User: The target is a LytR/AlgR family response regulator transcription factor from Cyclobacteriaceae, possibly a single domain: MPVPIYDILFLKADGLYTKVYTKTKTYVIRDILKDVLGDLPSSSFVRVHKSYLVNIKHINSFNSKELIIEDHTIPIRRGFYRELHQLTEIK
The starting nanobody, numbered sequentially along its chain: QVQLVESGGGLVQAGGSLRLSCAASGRISSLYAMGWFRQAQGKEREFVATIYLFGGTTYYTNSVKGRFTISRDDATNTVYLQMNSLKPEDTAIYYCAAADFESDDSDVEGGNPDYWGQGTQVTVSS

This is the structural model for those sequences.
Amino acid sequence: MPVPIYDILFLKADGLYTKVYTKTKTYVIRDILKDVLGDLPSSSFVRVHKSYLVNIKHINSFNSKELIIEDHTIPIRRGFYRELHQLTEIK
Amino acid sequence: QVQLVESGGGLVQAGGSLRLSCAASGRISSLYAMGWFRQAQGKEREFVATIYLFGGTTYYTNSVKGRFTISRDDATNTVYLQMNSLKPEDTAIYYCAAADFESDDSDVEGGNPDYWGQGTQVTVSS
């Protein structure tokens, strides 16, 4: 499906499928999260949790447990916020 | 399964240096952090250092900052702990540890990694 990379906010694993959340709608693709990661720019997308891959350019805020993209709250692994400080401009 | 194999421990004089290695093998593609703990005789195992594998961000316990450096060789999936200016209080068994995105709540820095090595003894004589 021809979704502009910038429009992708985050991706969520759902069994054998991955949900692709964009600014306008959600797409479903038949692929697992780790394989989808291989098709995305590594400079923009990072796995933050067992079930979540995020576009770092759309992260609004984060703490030690979670990050926010628009109105979505996405869990992160404890301690991973240190990577997010390095990868984002959020203080 | 992930296997962690430490090497590089030994006896060294105070002020000296050692480099520990930890090679990871097996199903390593979902590992997100590796690091080191140590346990001195009669004490609880304590966190020493971690490296986050995506961006290479490092974090150290205060007592080793400026003396120890953790690094990674991506090509060999090996993590190193360079230990400089060693003190007798650094004497301990050093354990490699790793955390995996496929588990629900693991973390190296938090003390609950998914995988541990068997440990390598570091002894610093005065």
Where do they meet?

Advisor: The nanobody's CDR2 faces target Val46 and the helical stretch from Phe80 to Leu87. CDR3 meets strand residues Arg47 to His49 and loop residues Lys50, Arg77 and Arg78. Every structure and binding outcome here is computed, not measured. Each trial alters the parent, the best design so far.

User: If the parent acquires G55L, Y59L and D104I, which way does binding move?

Advisor: Sharply downward, by prediction. In the parent, Gly55's backbone hydrogen-bonds to target Glu83 and Gln86, Tyr59 rests against Arg82, and Asp104 forms a salt bridge with Lys50. Isoleucine cannot make that bridge, but the variant has no reliable pose, and no single substitution can be blamed.

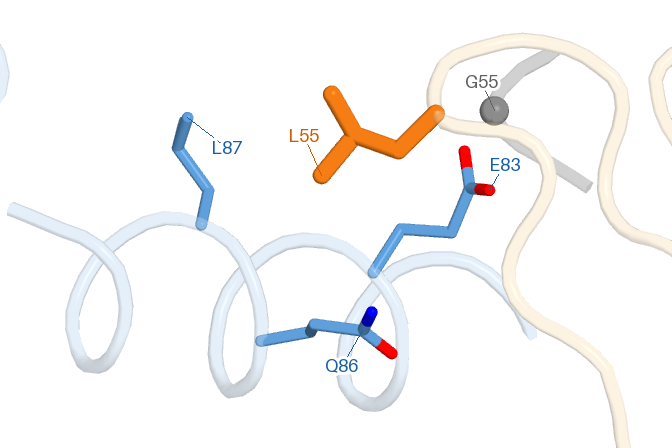
G55L near target Glu83, Gln86 and Leu87, with the old side chain gray, the new one orange and target residues blue. The close-ups each come from a single predicted structure, whose polar contacts are dashed; only those that persist from model to model count as bonds in the text.

User: Is E102D an upgrade?

Advisor: Yes, a predicted upgrade, and it becomes the parent. This CDR3 position keeps its salt bridge with target Arg47. The shorter side chain may hold the charge in a better spot.

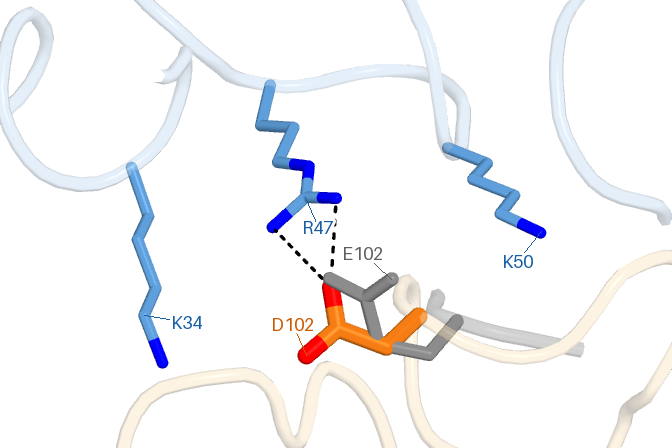
E102D with target Lys34, Arg47 and Lys50.

User: Does Y52M with F101M strengthen, weaken or preserve binding?

Advisor: Weakens it greatly, by this estimate. CDR2's Tyr52 lies against target Gly79, Phe80 and Glu83, and CDR3's Phe101 against Arg47, Val48, His49, Arg77 and Phe80. With both rings replaced by flexible chains, no dependable pose emerges.

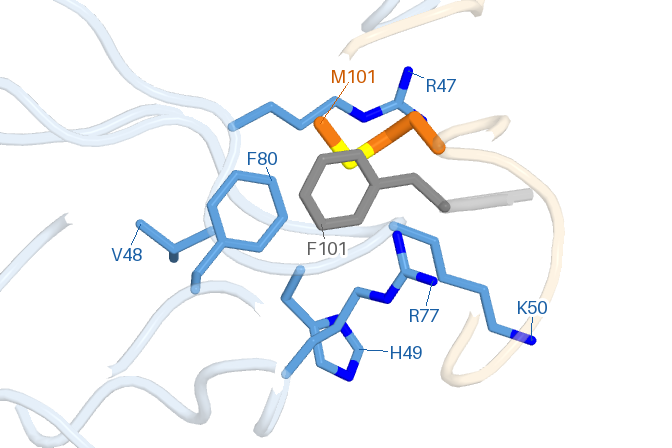
F101M with target Arg47, Val48, His49, Lys50, Arg77 and Phe80.

User: What happens with F101M alone?

Advisor: Predicted binding stays put, and so does the parent. Methionine loses target Phe80 but keeps the other contacts, including a backbone hydrogen bond to Arg77, so the ring seems dispensable. Binder Arg27 also no longer sits near the like-charged target Lys34.

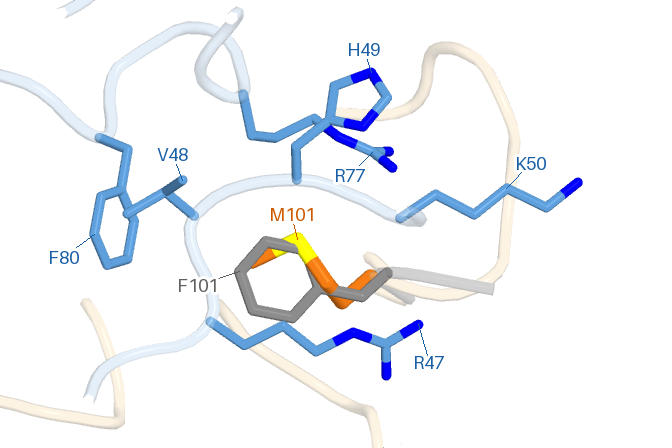
F101M beside target Arg47 to Lys50, Arg77 and Phe80.

User: Would T57E, Y59L and F101V disrupt binding?

Advisor: Yes, predicted binding is badly disrupted, with no trustworthy pose. CDR2's Thr57 hydrogen-bonds to target Glu83 and Gln86, and glutamate there might repel Glu83. The smaller residues at 59 and 101 might also cover less surface, but these effects cannot be separated.

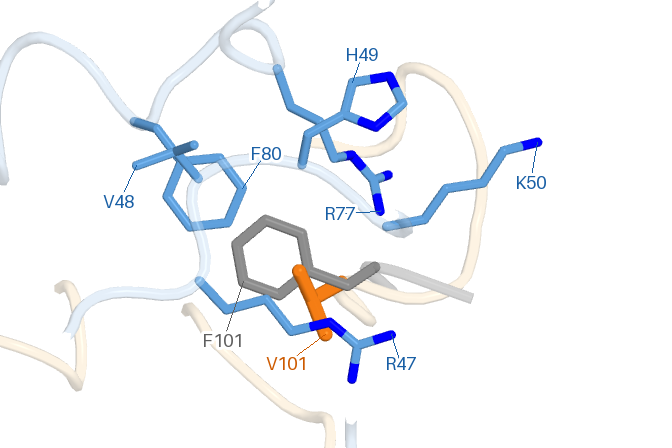
F101V with target Arg47 to Lys50, Arg77 and Phe80.

User: True or false: Y52M with G55L strengthens binding.

Advisor: False; predicted binding gets much weaker. Both substitutions alter CDR2 where it meets target Glu83, removing a ring and a flexible glycine. The variant cannot be placed reliably, so its contacts are unknown.

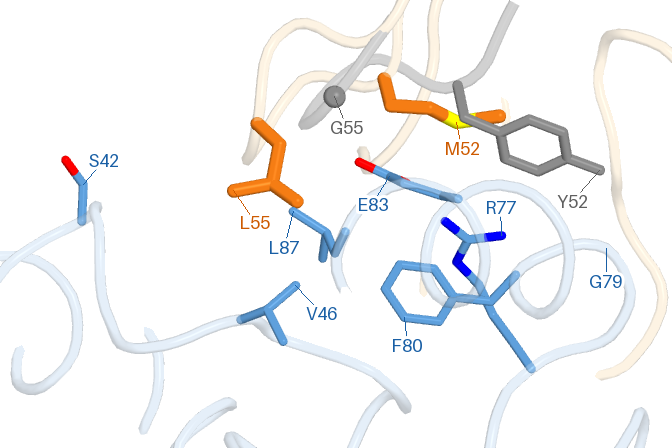
Y52M and G55L with target Ser42, Val46, Arg77, Gly79, Phe80, Glu83 and Leu87.

User: With only Y52M, which way does binding go?

Advisor: Steeply downward, most likely, again without a credible pose. In this parent, Tyr52's broad contact with target Gly79, Phe80 and Glu83 appears hard to replace.

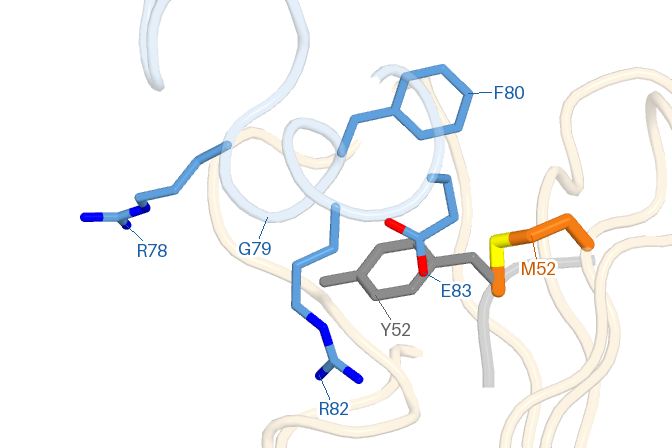
Y52M with target Arg78, Gly79, Phe80, Arg82 and Glu83.

User: Is the combination Y52M, F54L and F101M an upgrade?

Advisor: Yes, a predicted upgrade, and all three carry forward. Met52 keeps tyrosine's partners, and Met101 keeps all but Phe80. In CDR2, Phe54 touches target Val46 and Leu87, whereas Leu54 touches Val46 and Phe80. Binder Thr57 trades a hydrogen bond to Gln86 for a backbone one to Glu83, Asp100 loses its bond to Arg77, and Asp107 its salt bridge with Arg78.

The two methionines fare poorly without F54L, so leucine makes the difference in this setting, perhaps by letting CDR2 settle differently.

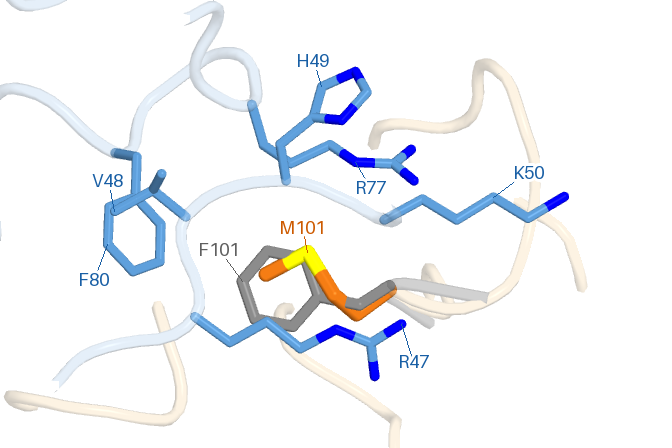
F101M among target Arg47 to Lys50, Arg77 and Phe80.

User: What is your estimate for L54K?

Advisor: It weakens binding, by this estimate. Lysine gives up target Val46 and Phe80 and only grazes Ser42 and Glu83. That nonpolar patch probably suits an uncharged side chain.

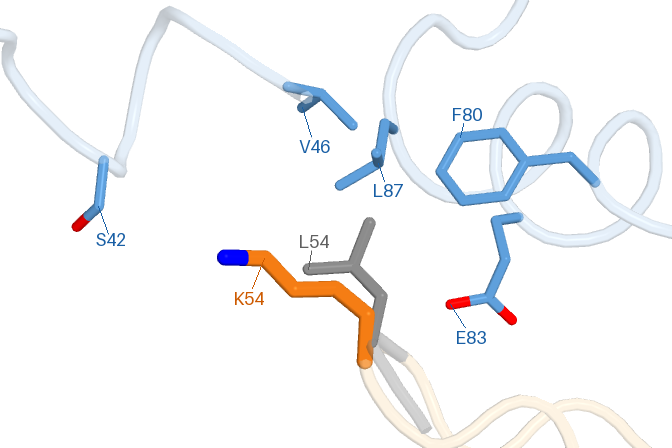
L54K with target Ser42, Val46, Phe80, Glu83 and Leu87.

User: Suppose G55D, Y59F and S106L go in. What happens?

Advisor: Predicted binding falls sharply, and no pose is convincing. Aspartate brings negative charge toward target Glu83, phenylalanine drops a hydroxyl near Arg82, and leucine adds bulk where CDR3's Ser106 makes a backbone hydrogen bond to Arg77. Any of these could contribute.

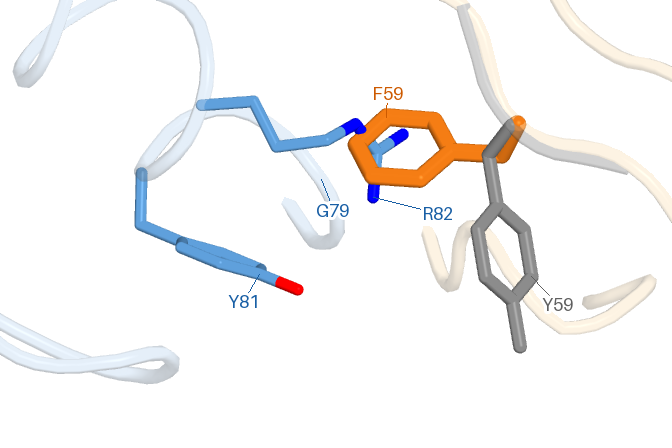
Y59F, overlaid on the parent's pose, with target Gly79, Tyr81 and Arg82.

User: Would M101R disrupt binding?

Advisor: Yes, severely, the prediction says, leaving no reliable pose. Met101 nestles among target Arg47, Val48, His49 and Arg77, where another positive charge is plausibly repelled.

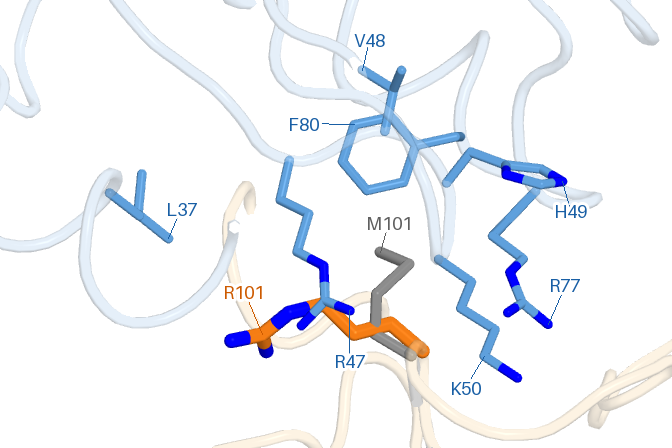
M101R, overlaid on the parent's pose, with target Leu37, Arg47 to Lys50, Arg77 and Phe80.

User: True or false: D104E strengthens binding.

Advisor: False; predicted binding is essentially unchanged, and Asp104 stays. Either acid forms the salt bridge from CDR3 to target Lys50, suggesting some latitude in length.

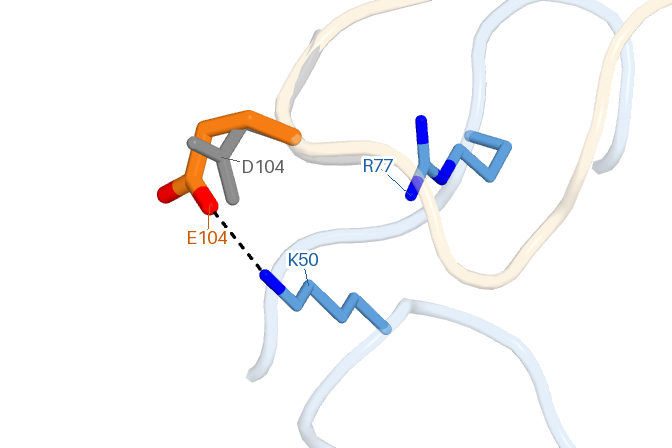
D104E with target Lys50 and Arg77.

User: If the parent acquires S106D, where does binding go?

Advisor: Far downward, most likely. Aspartate still touches target Arg77, but the backbone hydrogen bond disappears, as does binder Glu109's contact with Arg78. Local fit seems to matter more here than opposite charge.

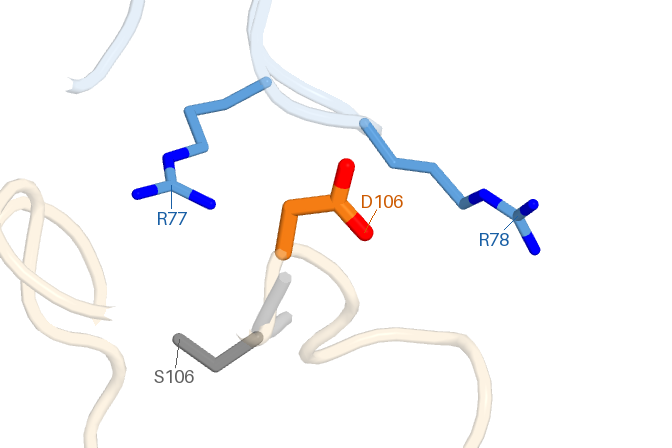
S106D with target Arg77 and Arg78.

User: Is G55R with S103D an upgrade?

Advisor: No, a large predicted downgrade. Arg55 keeps the backbone hydrogen bond to target Glu83 and adds contact with Glu83 and Leu87. Asp103, in CDR3, keeps serine's backbone bond to Arg77. These contacts do not explain the drop.

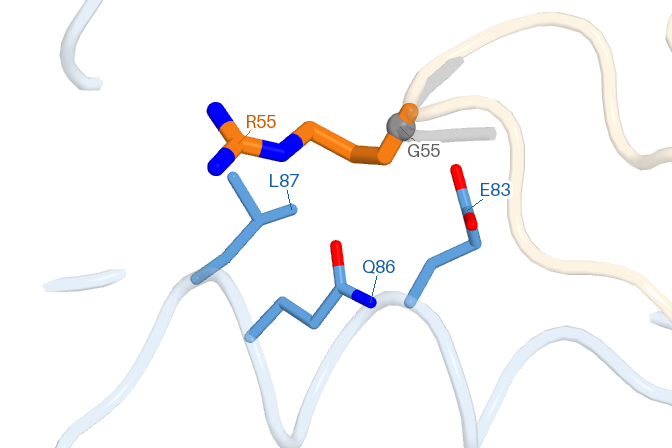
G55R with target Glu83, Gln86 and Leu87.

User: Does M101N strengthen, weaken or preserve binding?

Advisor: Weakens it heavily, by this estimate, with no dependable pose. Short, polar asparagine probably cannot fill the space by target Val48 and His49 as methionine and phenylalanine do.

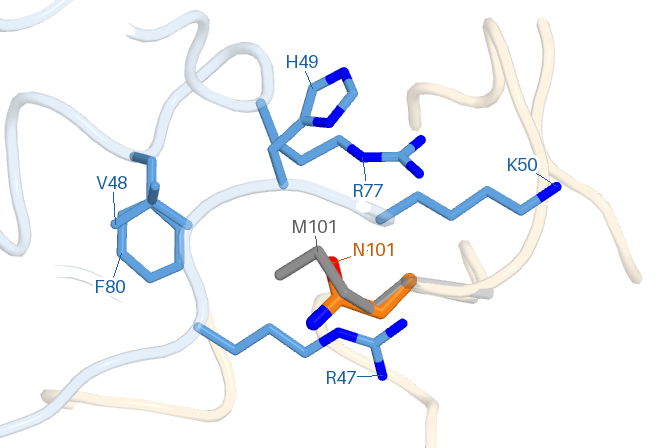
M101N, overlaid on the parent's pose, with target Arg47 to Lys50, Arg77 and Phe80.

User: What happens on introducing M101L and E109D?

Advisor: Predicted binding decreases steeply, and the pose is uncertain. CDR3's Glu109 touches target Arg78 and forms a salt bridge with Arg82. Aspartate may fall short, or branched leucine may fit poorly at 101; this trial cannot say which.

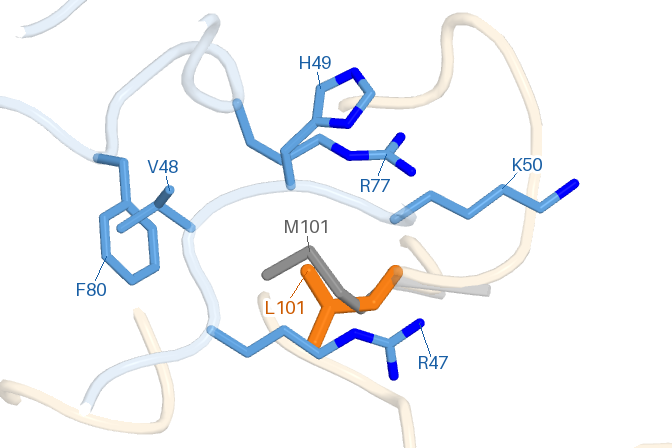
M101L, overlaid on the parent's pose, with target Arg47 to Lys50, Arg77 and Phe80.

User: Would G55L with S103K disrupt binding?

Advisor: No, it enhances predicted binding, and both join the parent. Leu55 keeps the backbone hydrogen bond to target Glu83 and leans on Glu83 and Leu87, while binder Leu54 gains contact with Glu83. Lys103 keeps the backbone bond to Arg77. Added nonpolar contact may help, but neither substitution is isolated, and G55L fares badly in earlier combinations.

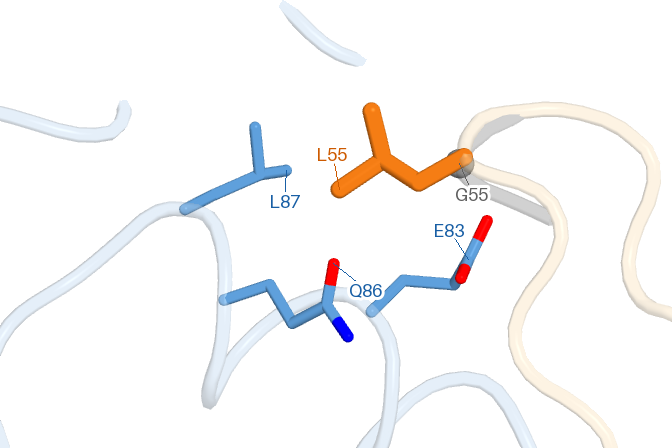
G55L beside target Glu83, Gln86 and Leu87.

User: True or false: Y59H with G110N strengthens binding.

Advisor: False; predicted binding gets weaker. His59 still meets target Arg82, and CDR3's Asn110, like glycine, just brushes Arg78. Binder Asp102 loses a salt bridge with target Lys34, which may account for the decline, though either substitution could be responsible.

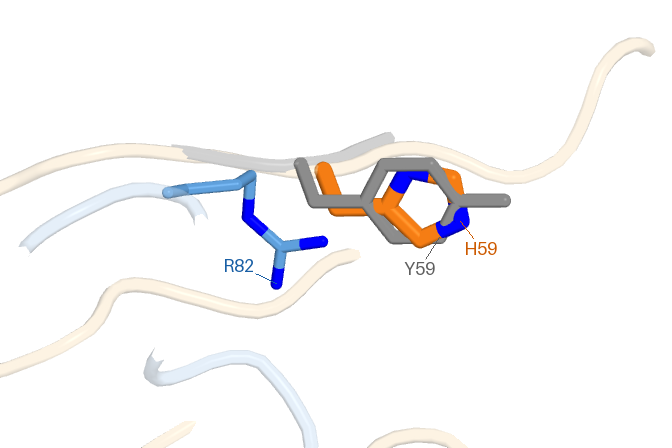
Y59H with target Arg82.

User: Which design is best overall?

Advisor: The one carrying Y52M, F54L, G55L, F101M, E102D and S103K. It has a confidently modelled interface and far better predicted binding than the start.
Its sequence: QVQLVESGGGLVQAGGSLRLSCAASGRISSLYAMGWFRQAQGKEREFVATIMLLLGTTYYTNSVKGRFTISRDDATNTVYLQMNSLKPEDTAIYYCAAADMDKDDSDVEGGNPDYWGQGTQVTVSS

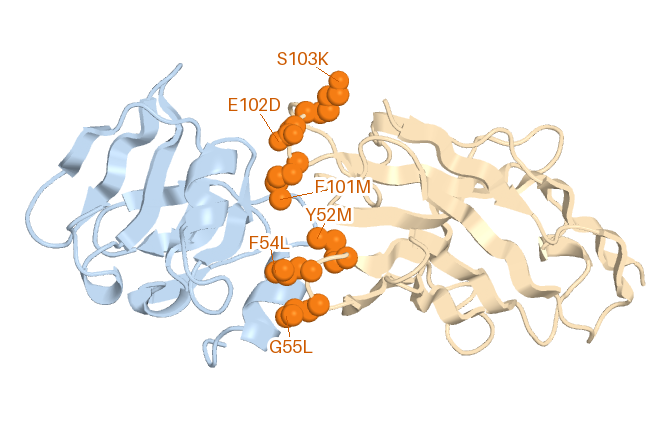
The final complex, with the target pale blue, the binder pale orange and side chains differing from the start as orange spheres.

User: What does this target want from a binder?

Advisor: The predictions favor nonpolar CDR2 side chains against target Val46, Phe80 and Leu87: leucine at 54, methionine at 52 when Leu54 accompanies it, and leucine at 55, which helps alongside Lys103. Binder Thr57 hydrogen-bonds to Glu83 and Tyr59 lies against Arg82, though neither is varied alone.

In CDR3, they favor methionine or phenylalanine at 101, with backbone hydrogen bonds to target Arg77 from 101, 103 and 106. Acids meet the surrounding positive charges: Asp102 for Lys34 and Arg47, either acid at 104 for Lys50, and Glu109 for Arg82.

They disfavor lysine at 54, arginine or asparagine at 101, aspartate at 106, and replacing Tyr52 with methionine while Phe54 remains.